# A nanobody against the PQQ biosynthesis protein PqqD

The target was pyrroloquinoline quinone biosynthesis protein PqqD, from unclassified Theionarchaea.

Target sequence: MKAKLRKGVRIRPEAFGGVVQIKDGGAFQVDPIGFDIISQIKEGIEIDHIIKNMKEKYEDSPKVEEDIHKFTQKLVEEGVIEIEKE

Starting nanobody, numbered sequentially along the chain: QVQLVESGGGLVQAGGSLRLSCAASGSISRIYLFGWYRQAPGKQRDFLAVINSGGSTNYADSVKGRFTISRDNAKNTAYLQMNSLKVEDTAVYYCAASENKFIITLYWGQGTQVTVSS

In silico complex, binder last:
Amino acid sequence: MKAKLRKGVRIRPEAFGGVVQIKDGGAFQVDPIGFDIISQIKEGIEIDHIIKNMKEKYEDSPKVEEDIHKFTQKLVEEGVIEIEKE
Amino acid sequence: QVQLVESGGGLVQAGGSLRLSCAASGSISRIYLFGWYRQAPGKQRDFLAVINSGGSTNYADSVKGRFTISRDNAKNTAYLQMNSLKVEDTAVYYCAASENKFIITLYWGQGTQVTVSS
Repeated sequence: MKAKLRKGVRIRPEAFGGVVQIKDGGAFQVDPIGFDIISQIKEGIEIDHIIKNMKEKYEDSPKVEEDIHKFTQKLVEEGVIEIEKE
Repeated sequence: QVQLVESGGGLVQAGGSLRLSCAASGSISRIYLFGWYRQAPGKQRDFLAVINSGGSTNYADSVKGRFTISRDNAKNTAYLQMNSLKVEDTAVYYCAASENKFIITLYWGQGTQVTVSS
């Protein structure tokens, strides 16, 4: 499963993690782990590979996969990313 | 729906200390992230500190060493211990919280005024 940033979404690194700005003026802030995940999506890395990377980098547990799926679902709902078929 | 209520603000002399509280309530099962922010007159809202459910923290450089974020998971409450306060710390202090593990700013409190006098 592959995702990409929607057009007009901008991300910016910050000391606390990062800012995600949506084209229509909405914005929110993520922690360093959230910003790492969004950055990988911007680079075109598939969600399954992102999960593998995050398990290796932070914590190898089944909860990591669940947490990332919840996060990406929220990002879709907020208009930050869109899911691509293949 | 999550409601956040800050308390503990007030007037304090420079060099003094304050402890802010942020209580989360409503239809919630778990708060993963709490964050503290502040907004001084005429300035943008600035990040101060964040804590995750496991207790890991991150601080803005401007407050590192003086401010400490903590949480009580049983009470769904976060705290900000502010020491060695300066006039420059005068601001409205806001709590943010999230049921999402990686988003800090899903919910905001109403703010509590902190005024540091010289």

Nothing was measured at the bench; the structures and all effects on binding were computed.

## CDR3 along the target's strand and helices

Aspartate in place of the binder's Ile104 was predicted to make it less potent than the baseline, which was the starting nanobody. This CDR3 isoleucine had formed a main-chain hydrogen bond with the target's Gln29 and lain against Gln29 and Val30, both in a strand. The variant could not be placed reliably on the target. Aspartate is a poor strand former, and its charge probably suited this snug contact badly.

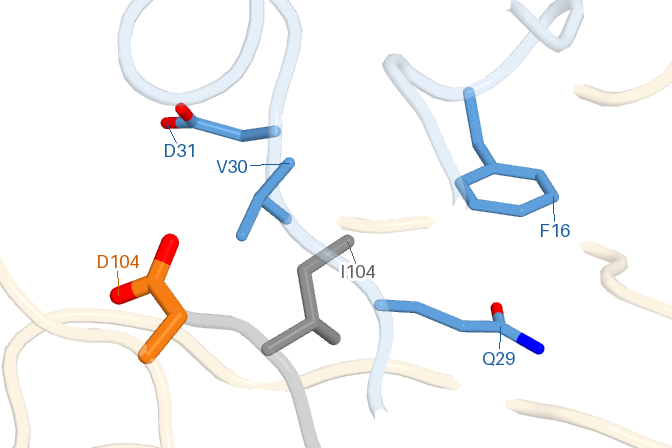
Aspartate in place of Ile104, overlaid on the earlier pose near Gln29 and Val30, with the old side chain gray, the new one orange and target residues blue. Here and below, any dashes link polar atoms that lie close in one sampled model; the discussion ignores those that don't recur across predictions.

The design with proline in place of Phe102 was expected to bind more weakly than the baseline. The phenylalanine had nestled among the target's helical residues Ile33, Gly34, Ile37, Asp67 and Phe71, while its backbone hydrogen-bonded to that of Asp31. No dependable binding mode emerged with proline, which lacks both the aromatic ring and a backbone NH.

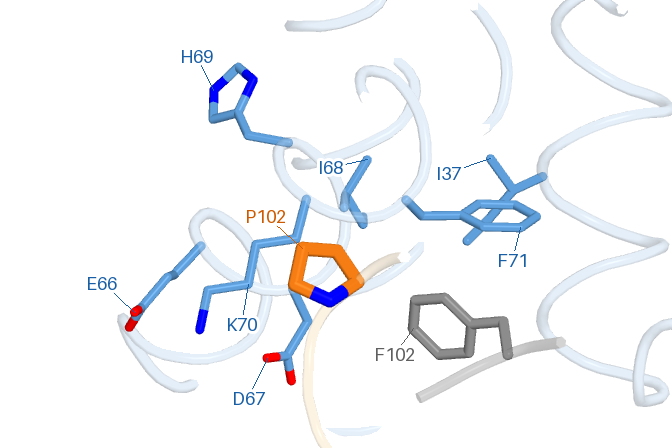
Proline in place of Phe102, overlaid on the earlier pose near the target's Ile37, Asp67 and Phe71.

Next came glutamine in place of Phe102. Relative to the baseline, predicted affinity was lowered, and the pose was again uncertain. Glutamine can make ordinary backbone hydrogen bonds, so the likelier problem was a flexible, polar side chain in a largely hydrophobic pocket.

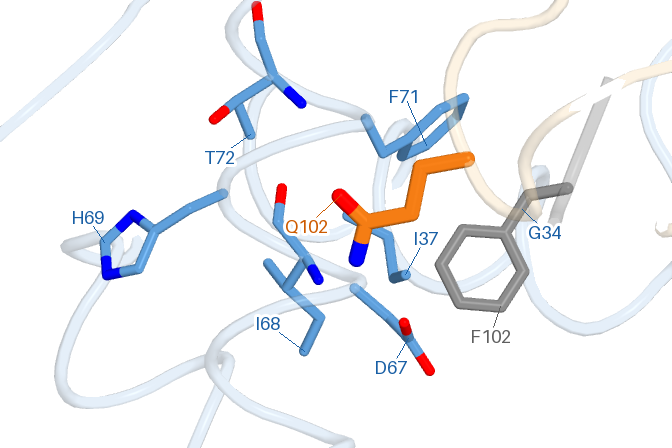
Glutamine in place of Phe102, overlaid on the earlier pose near the target's Gly34, Ile37 and Phe71.

Proline in place of Ile104 rendered the binder less potent than the baseline in the prediction, and left it without a convincing position on the target. Proline cannot donate a backbone hydrogen bond and tends to break strands, so it plausibly disrupted the pairing with the target's Gln29.

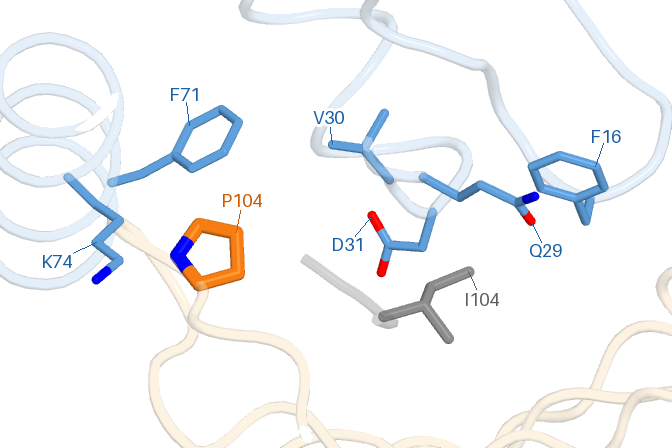
Proline in place of Ile104, overlaid on the earlier pose near the target's Gln29, Val30 and Asp31.

The design carrying tyrosine in place of Lys101 was computed to bind more weakly than the baseline. The lysine had rested against the target's Asp67 and formed a salt bridge with it. Tyrosine gave up that charge pairing and brought a bulky ring into the loop, but with no reliable pose the cause remained open.

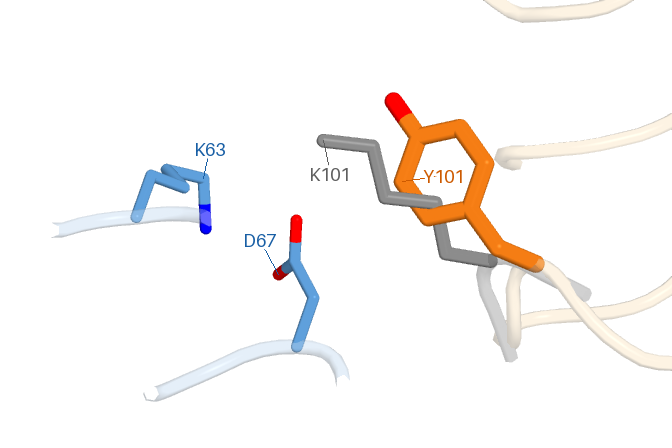
Tyrosine in place of Lys101, overlaid on the earlier pose near the target's Lys63 and Asp67.

With tyrosine in place of Ile104, predicted affinity fell below the baseline's. No trustworthy arrangement replaced the isoleucine's contacts with the target's Gln29 and Val30. Tyrosine is generally comfortable in strands, so its bulk or shape may have been the difficulty.

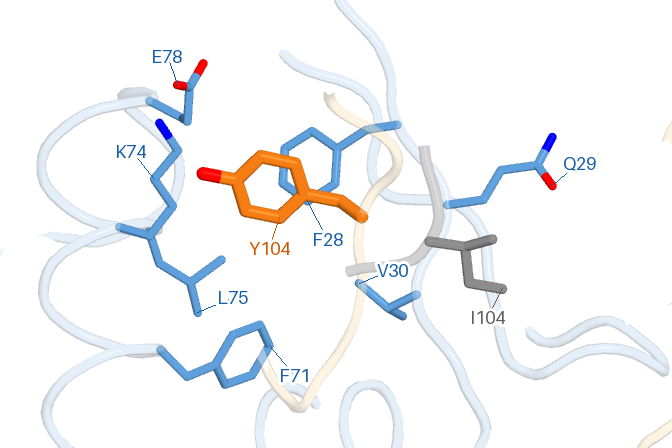
Tyrosine in place of Ile104, overlaid on the earlier pose near the target's Phe28, Gln29 and Val30.

Aspartate in place of Ile103 was predicted to leave the binder less potent than the baseline. The isoleucine had covered the target's Phe28, Phe71 and Lys74, spanning strand and helix. A carboxylate might in principle pair with Lys74, but no well-defined complex appeared, and I suspect that burying charge against the aromatic rings was too costly.

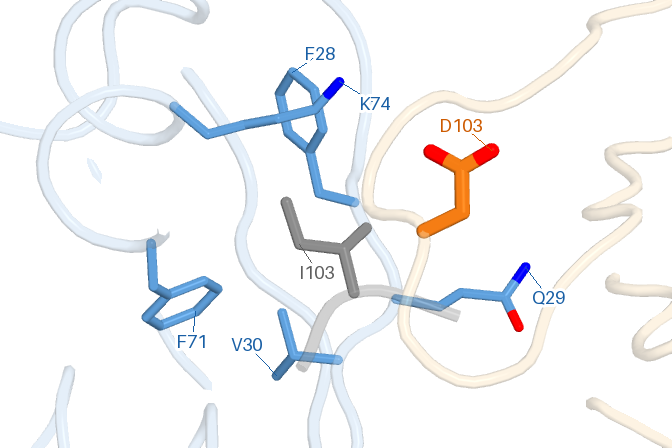
Aspartate in place of Ile103, shown with the target's Phe28, Phe71 and Lys74.

## CDR3 around the target's Asp67 and Lys70

The design with proline in place of Lys101 was expected to bind more strongly than the baseline. The salt bridge disappeared, yet proline stayed against the target's Asp67 and also reached Lys70. Nearby, the binder's Asn100 gained a hydrogen bond to the Lys70 backbone and a contact with Lys74, and Phe102 now leaned on the target's Asp31. Proline restricts its own backbone, so it may have held CDR3 in a shape that seated its neighbours better. This design became the baseline.

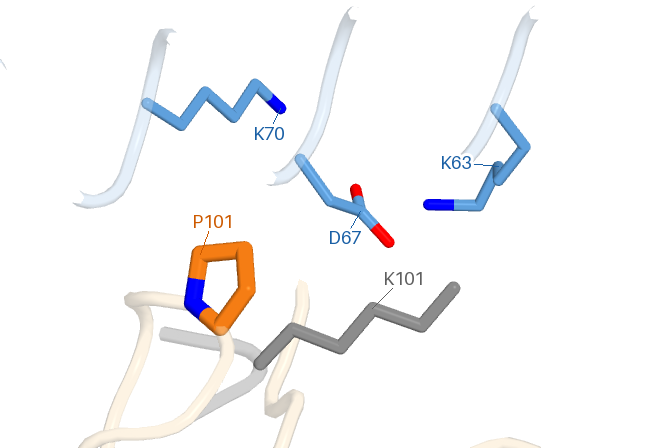
Proline in place of Lys101, shown with the target's Lys63, Asp67 and Lys70.

Then came leucine in place of Asn100. Predicted affinity was essentially level with the baseline's. Leucine still touched the target's Lys74 but lost both the hydrogen bond and the packing that asparagine had made with Lys70, which suggested that those contacts contributed little. The baseline kept its asparagine.

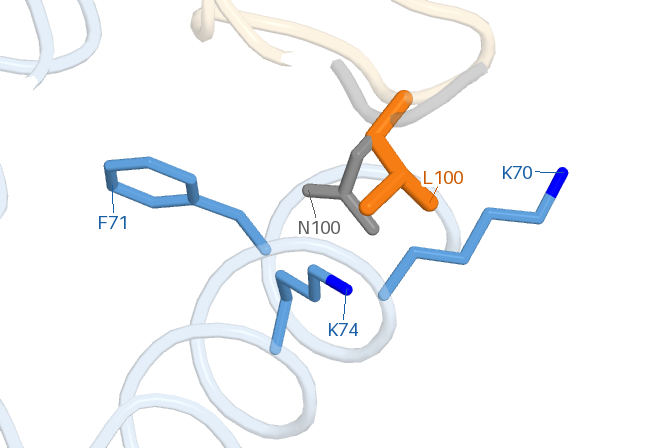
Leucine in place of Asn100, shown with the target's Lys70, Phe71 and Lys74.

Alanine in place of Phe102 made the binder far less potent than the baseline in the prediction. In the baseline the ring also reached the target's Ile68, alongside Ile33, Ile37 and Phe71. A methyl group could fill little of that space, and the variant found no credible pose. Being nonpolar was evidently not enough here.

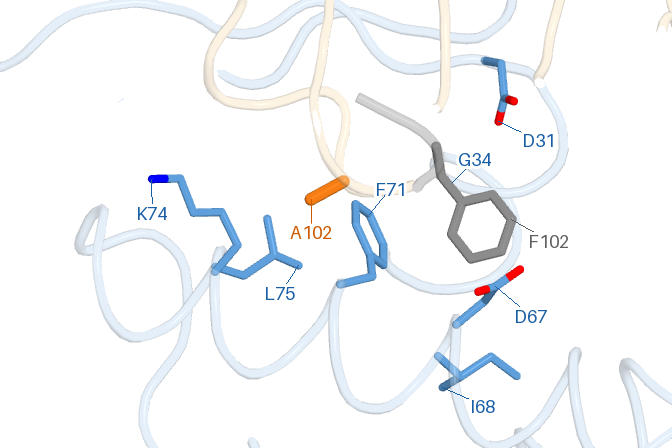
Alanine in place of Phe102, overlaid on the earlier pose near the target's Gly34, Ile68 and Phe71.

The design with asparagine in place of Pro101 was computed to bind much more weakly than the baseline. Proline had sat against the target's Asp67 and Lys70, whereas the asparagine variant could not be positioned with any certainty. Asparagine could in principle hydrogen-bond to either residue, but it allows the backbone much more freedom, which fitted the idea that proline organised the loop.

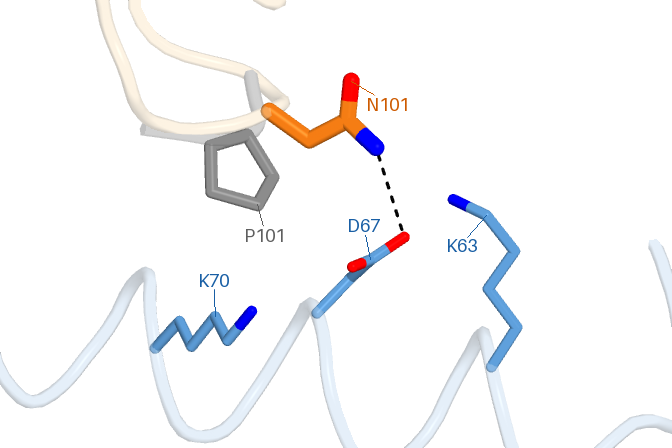
Asparagine in place of Pro101, shown with the target's Lys63, Asp67 and Lys70.

With tyrosine in place of Phe102, predicted affinity rose above the baseline's. Tyrosine kept the main-chain bond to the target's Asp31 and touched the same residues as before, including Ile33, Ile37, Ile68 and Phe71. Its hydroxyl showed no new hydrogen bond, so the contacts did not explain the gain, though the pocket did seem to suit an aromatic ring. Tyr102 joined Pro101 in the baseline.

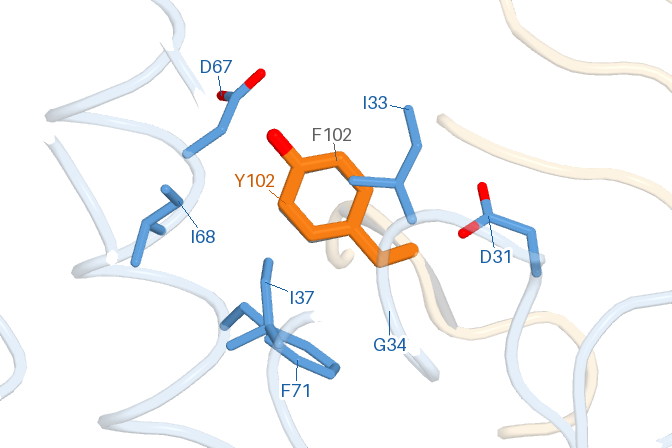
Tyrosine in place of Phe102, shown with the target's Asp31, Ile33, Ile37, Ile68 and Phe71.

## The strand edge and the target's Pro32

Leucine in place of Ile104 was predicted to render the binder far less potent than the baseline. It preserved the backbone bond and the contacts with the target's Gln29 and Val30, and even reached Phe16, while the binder's Asn58 came against the target's Pro32. However, the binder's Thr105 lost its hydrogen bond to the Gln29 backbone, and Asn100 let go of Lys70. Isoleucine branches at the beta carbon and favors an extended chain; moving that branch outward may have unsettled the strand pairing.

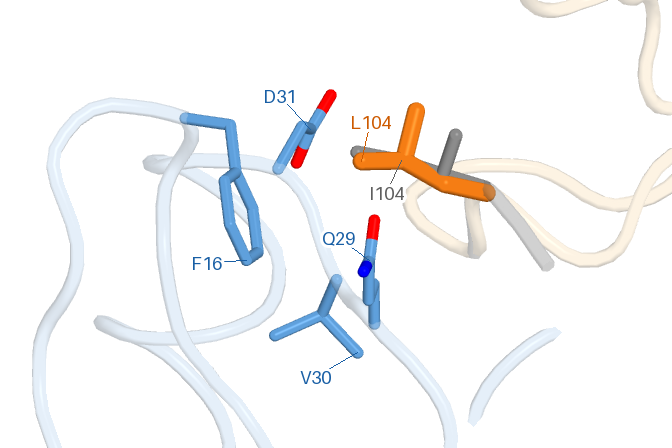
Leucine in place of Ile104, shown with the target's Phe16, Gln29, Val30 and Asp31.

The design with tryptophan in place of Asn58 was expected to bind more strongly than the baseline. This CDR2 asparagine had only grazed the target's Ala15 and Phe16, whereas the larger indole lay against its Pro32. Aromatic rings pack well against proline, and the added nonpolar contact probably accounted for the gain. The binder's Asn100 lost its hydrogen bond to the target's Lys70, again suggesting that bond was dispensable. Trp58 was carried into the baseline.

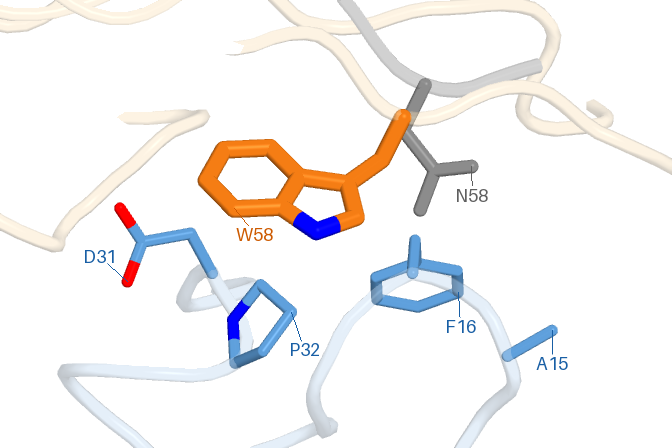
Tryptophan in place of Asn58, shown with the target's Ala15, Phe16, Asp31 and Pro32.

## CDR3 and the rim of the interface

Methionine in place of Glu99 followed. Relative to the baseline, predicted affinity dropped sharply. Both side chains merely brushed the target's Lys70, and the only contact lost was between that lysine and the binder's Asn100, too little to explain the result. The glutamate may have supported the loop's shape or offered a favorable charge near the target's lysines.

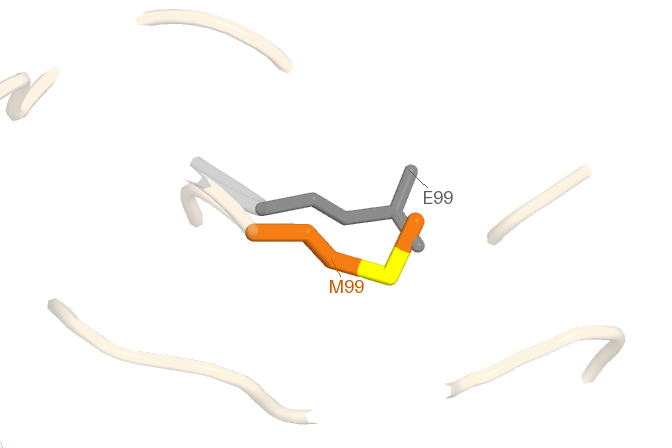
Methionine in place of Glu99, with no target residue close enough to be drawn.

Valine in place of Pro101 left the binder far less potent than the baseline in the prediction. Valine still met the target's Asp67 but no longer Lys70. The binder's Tyr32 and Asn100 also parted from Lys70, and its Leu106 from Lys74. Valine is close to proline in size and also nonpolar, so this wider loosening pointed to the ring's hold on the backbone as the useful property.

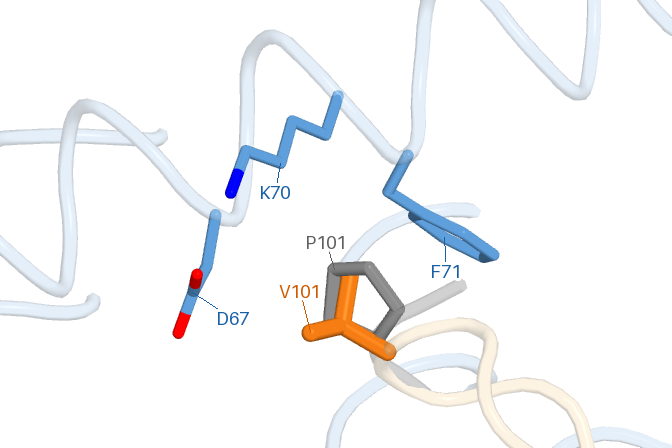
Valine in place of Pro101, shown with the target's Asp67, Lys70 and Phe71.

The design with leucine in place of Ile104, this time alongside Trp58, was computed to bind much more weakly than the baseline. Leucine retained the backbone bond and the contacts with the target's Gln29, Val30 and Asp31, and again added Phe16. The binder's Thr105 lost both its hydrogen bond and its packing with Gln29. Seeing that bond fail in both backgrounds strengthened the inference that isoleucine helped position the next residue.

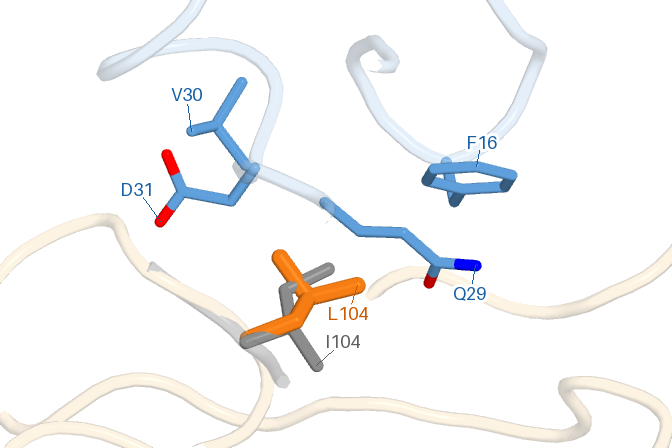
Leucine in place of Ile104 in the Trp58 background, shown with the target's Phe16, Gln29, Val30 and Asp31.

With isoleucine in place of Ser56, predicted affinity was neither appreciably raised nor lowered against the baseline. Neither side chain at this CDR2 position made lasting contact with the target, so the extra hydrophobic surface apparently had nothing to cover. The binder's Asn100 slipped away from the target's Lys70 without evident cost. The edit was not kept.

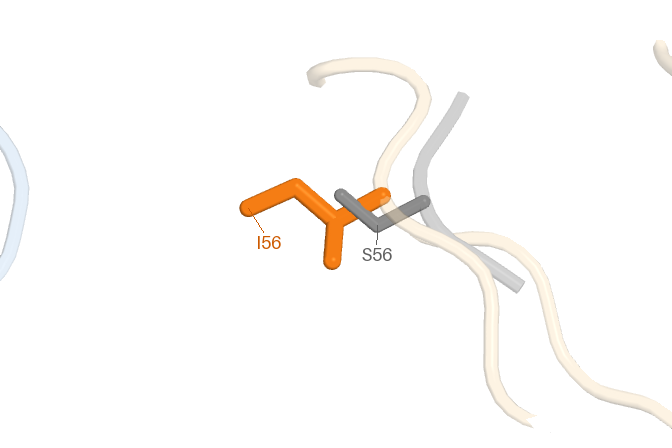
Isoleucine in place of Ser56, with no target residue close enough to be drawn.

## The whole interface

The best design combined tryptophan in place of Asn58, proline in place of Lys101 and tyrosine in place of Phe102. It was predicted to bind far better than the starting nanobody, and its interface was modelled with confidence.

Final sequence: QVQLVESGGGLVQAGGSLRLSCAASGSISRIYLFGWYRQAPGKQRDFLAVINSGGSTWYADSVKGRFTISRDNAKNTAYLQMNSLKVEDTAVYYCAASENPYIITLYWGQGTQVTVSS

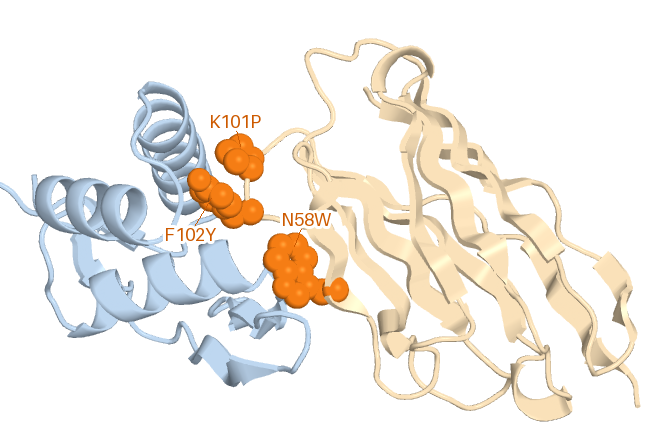
The final complex, with the target pale blue, the binder pale orange and the side chains that differ from the start as orange spheres.

The predictions favored an interface carried by CDR3 positions 101 to 105. Position 101 did best with proline, against the target's Asp67 and Lys70, even at the price of a salt bridge. Position 102 needed an aromatic ring, preferably tyrosine, in the pocket lined by the target's Ile33, Gly34, Ile37, Ile68 and Phe71. Position 103 suited a hydrophobic side chain over the target's Phe28 and Phe71, although only aspartate was tried against it. Position 104 preferred isoleucine to every alternative tested, pairing with the target's Gln29 while Thr105 hydrogen-bonded beside it.

Outside that core, the predictions favored tryptophan at 58 against the target's Pro32 and glutamate over methionine at 99, while positions 56 and 100 tolerated the hydrophobic edits tried. The framework's Tyr37 and Phe47 met the target's Gln29 and Phe16 respectively, but were never varied. Nor was the binder's Arg30, which sat near the like charge of the target's Lys63.

The models argued against aspartate at 103 or 104, proline at the backbone-bonding positions 102 and 104, and small or nonaromatic polar side chains at 102. They also disfavored swaps that look conservative by size, such as valine for Pro101 or leucine for Ile104, probably because this target rewards the shape of the loop as well as its hydrophobic surface.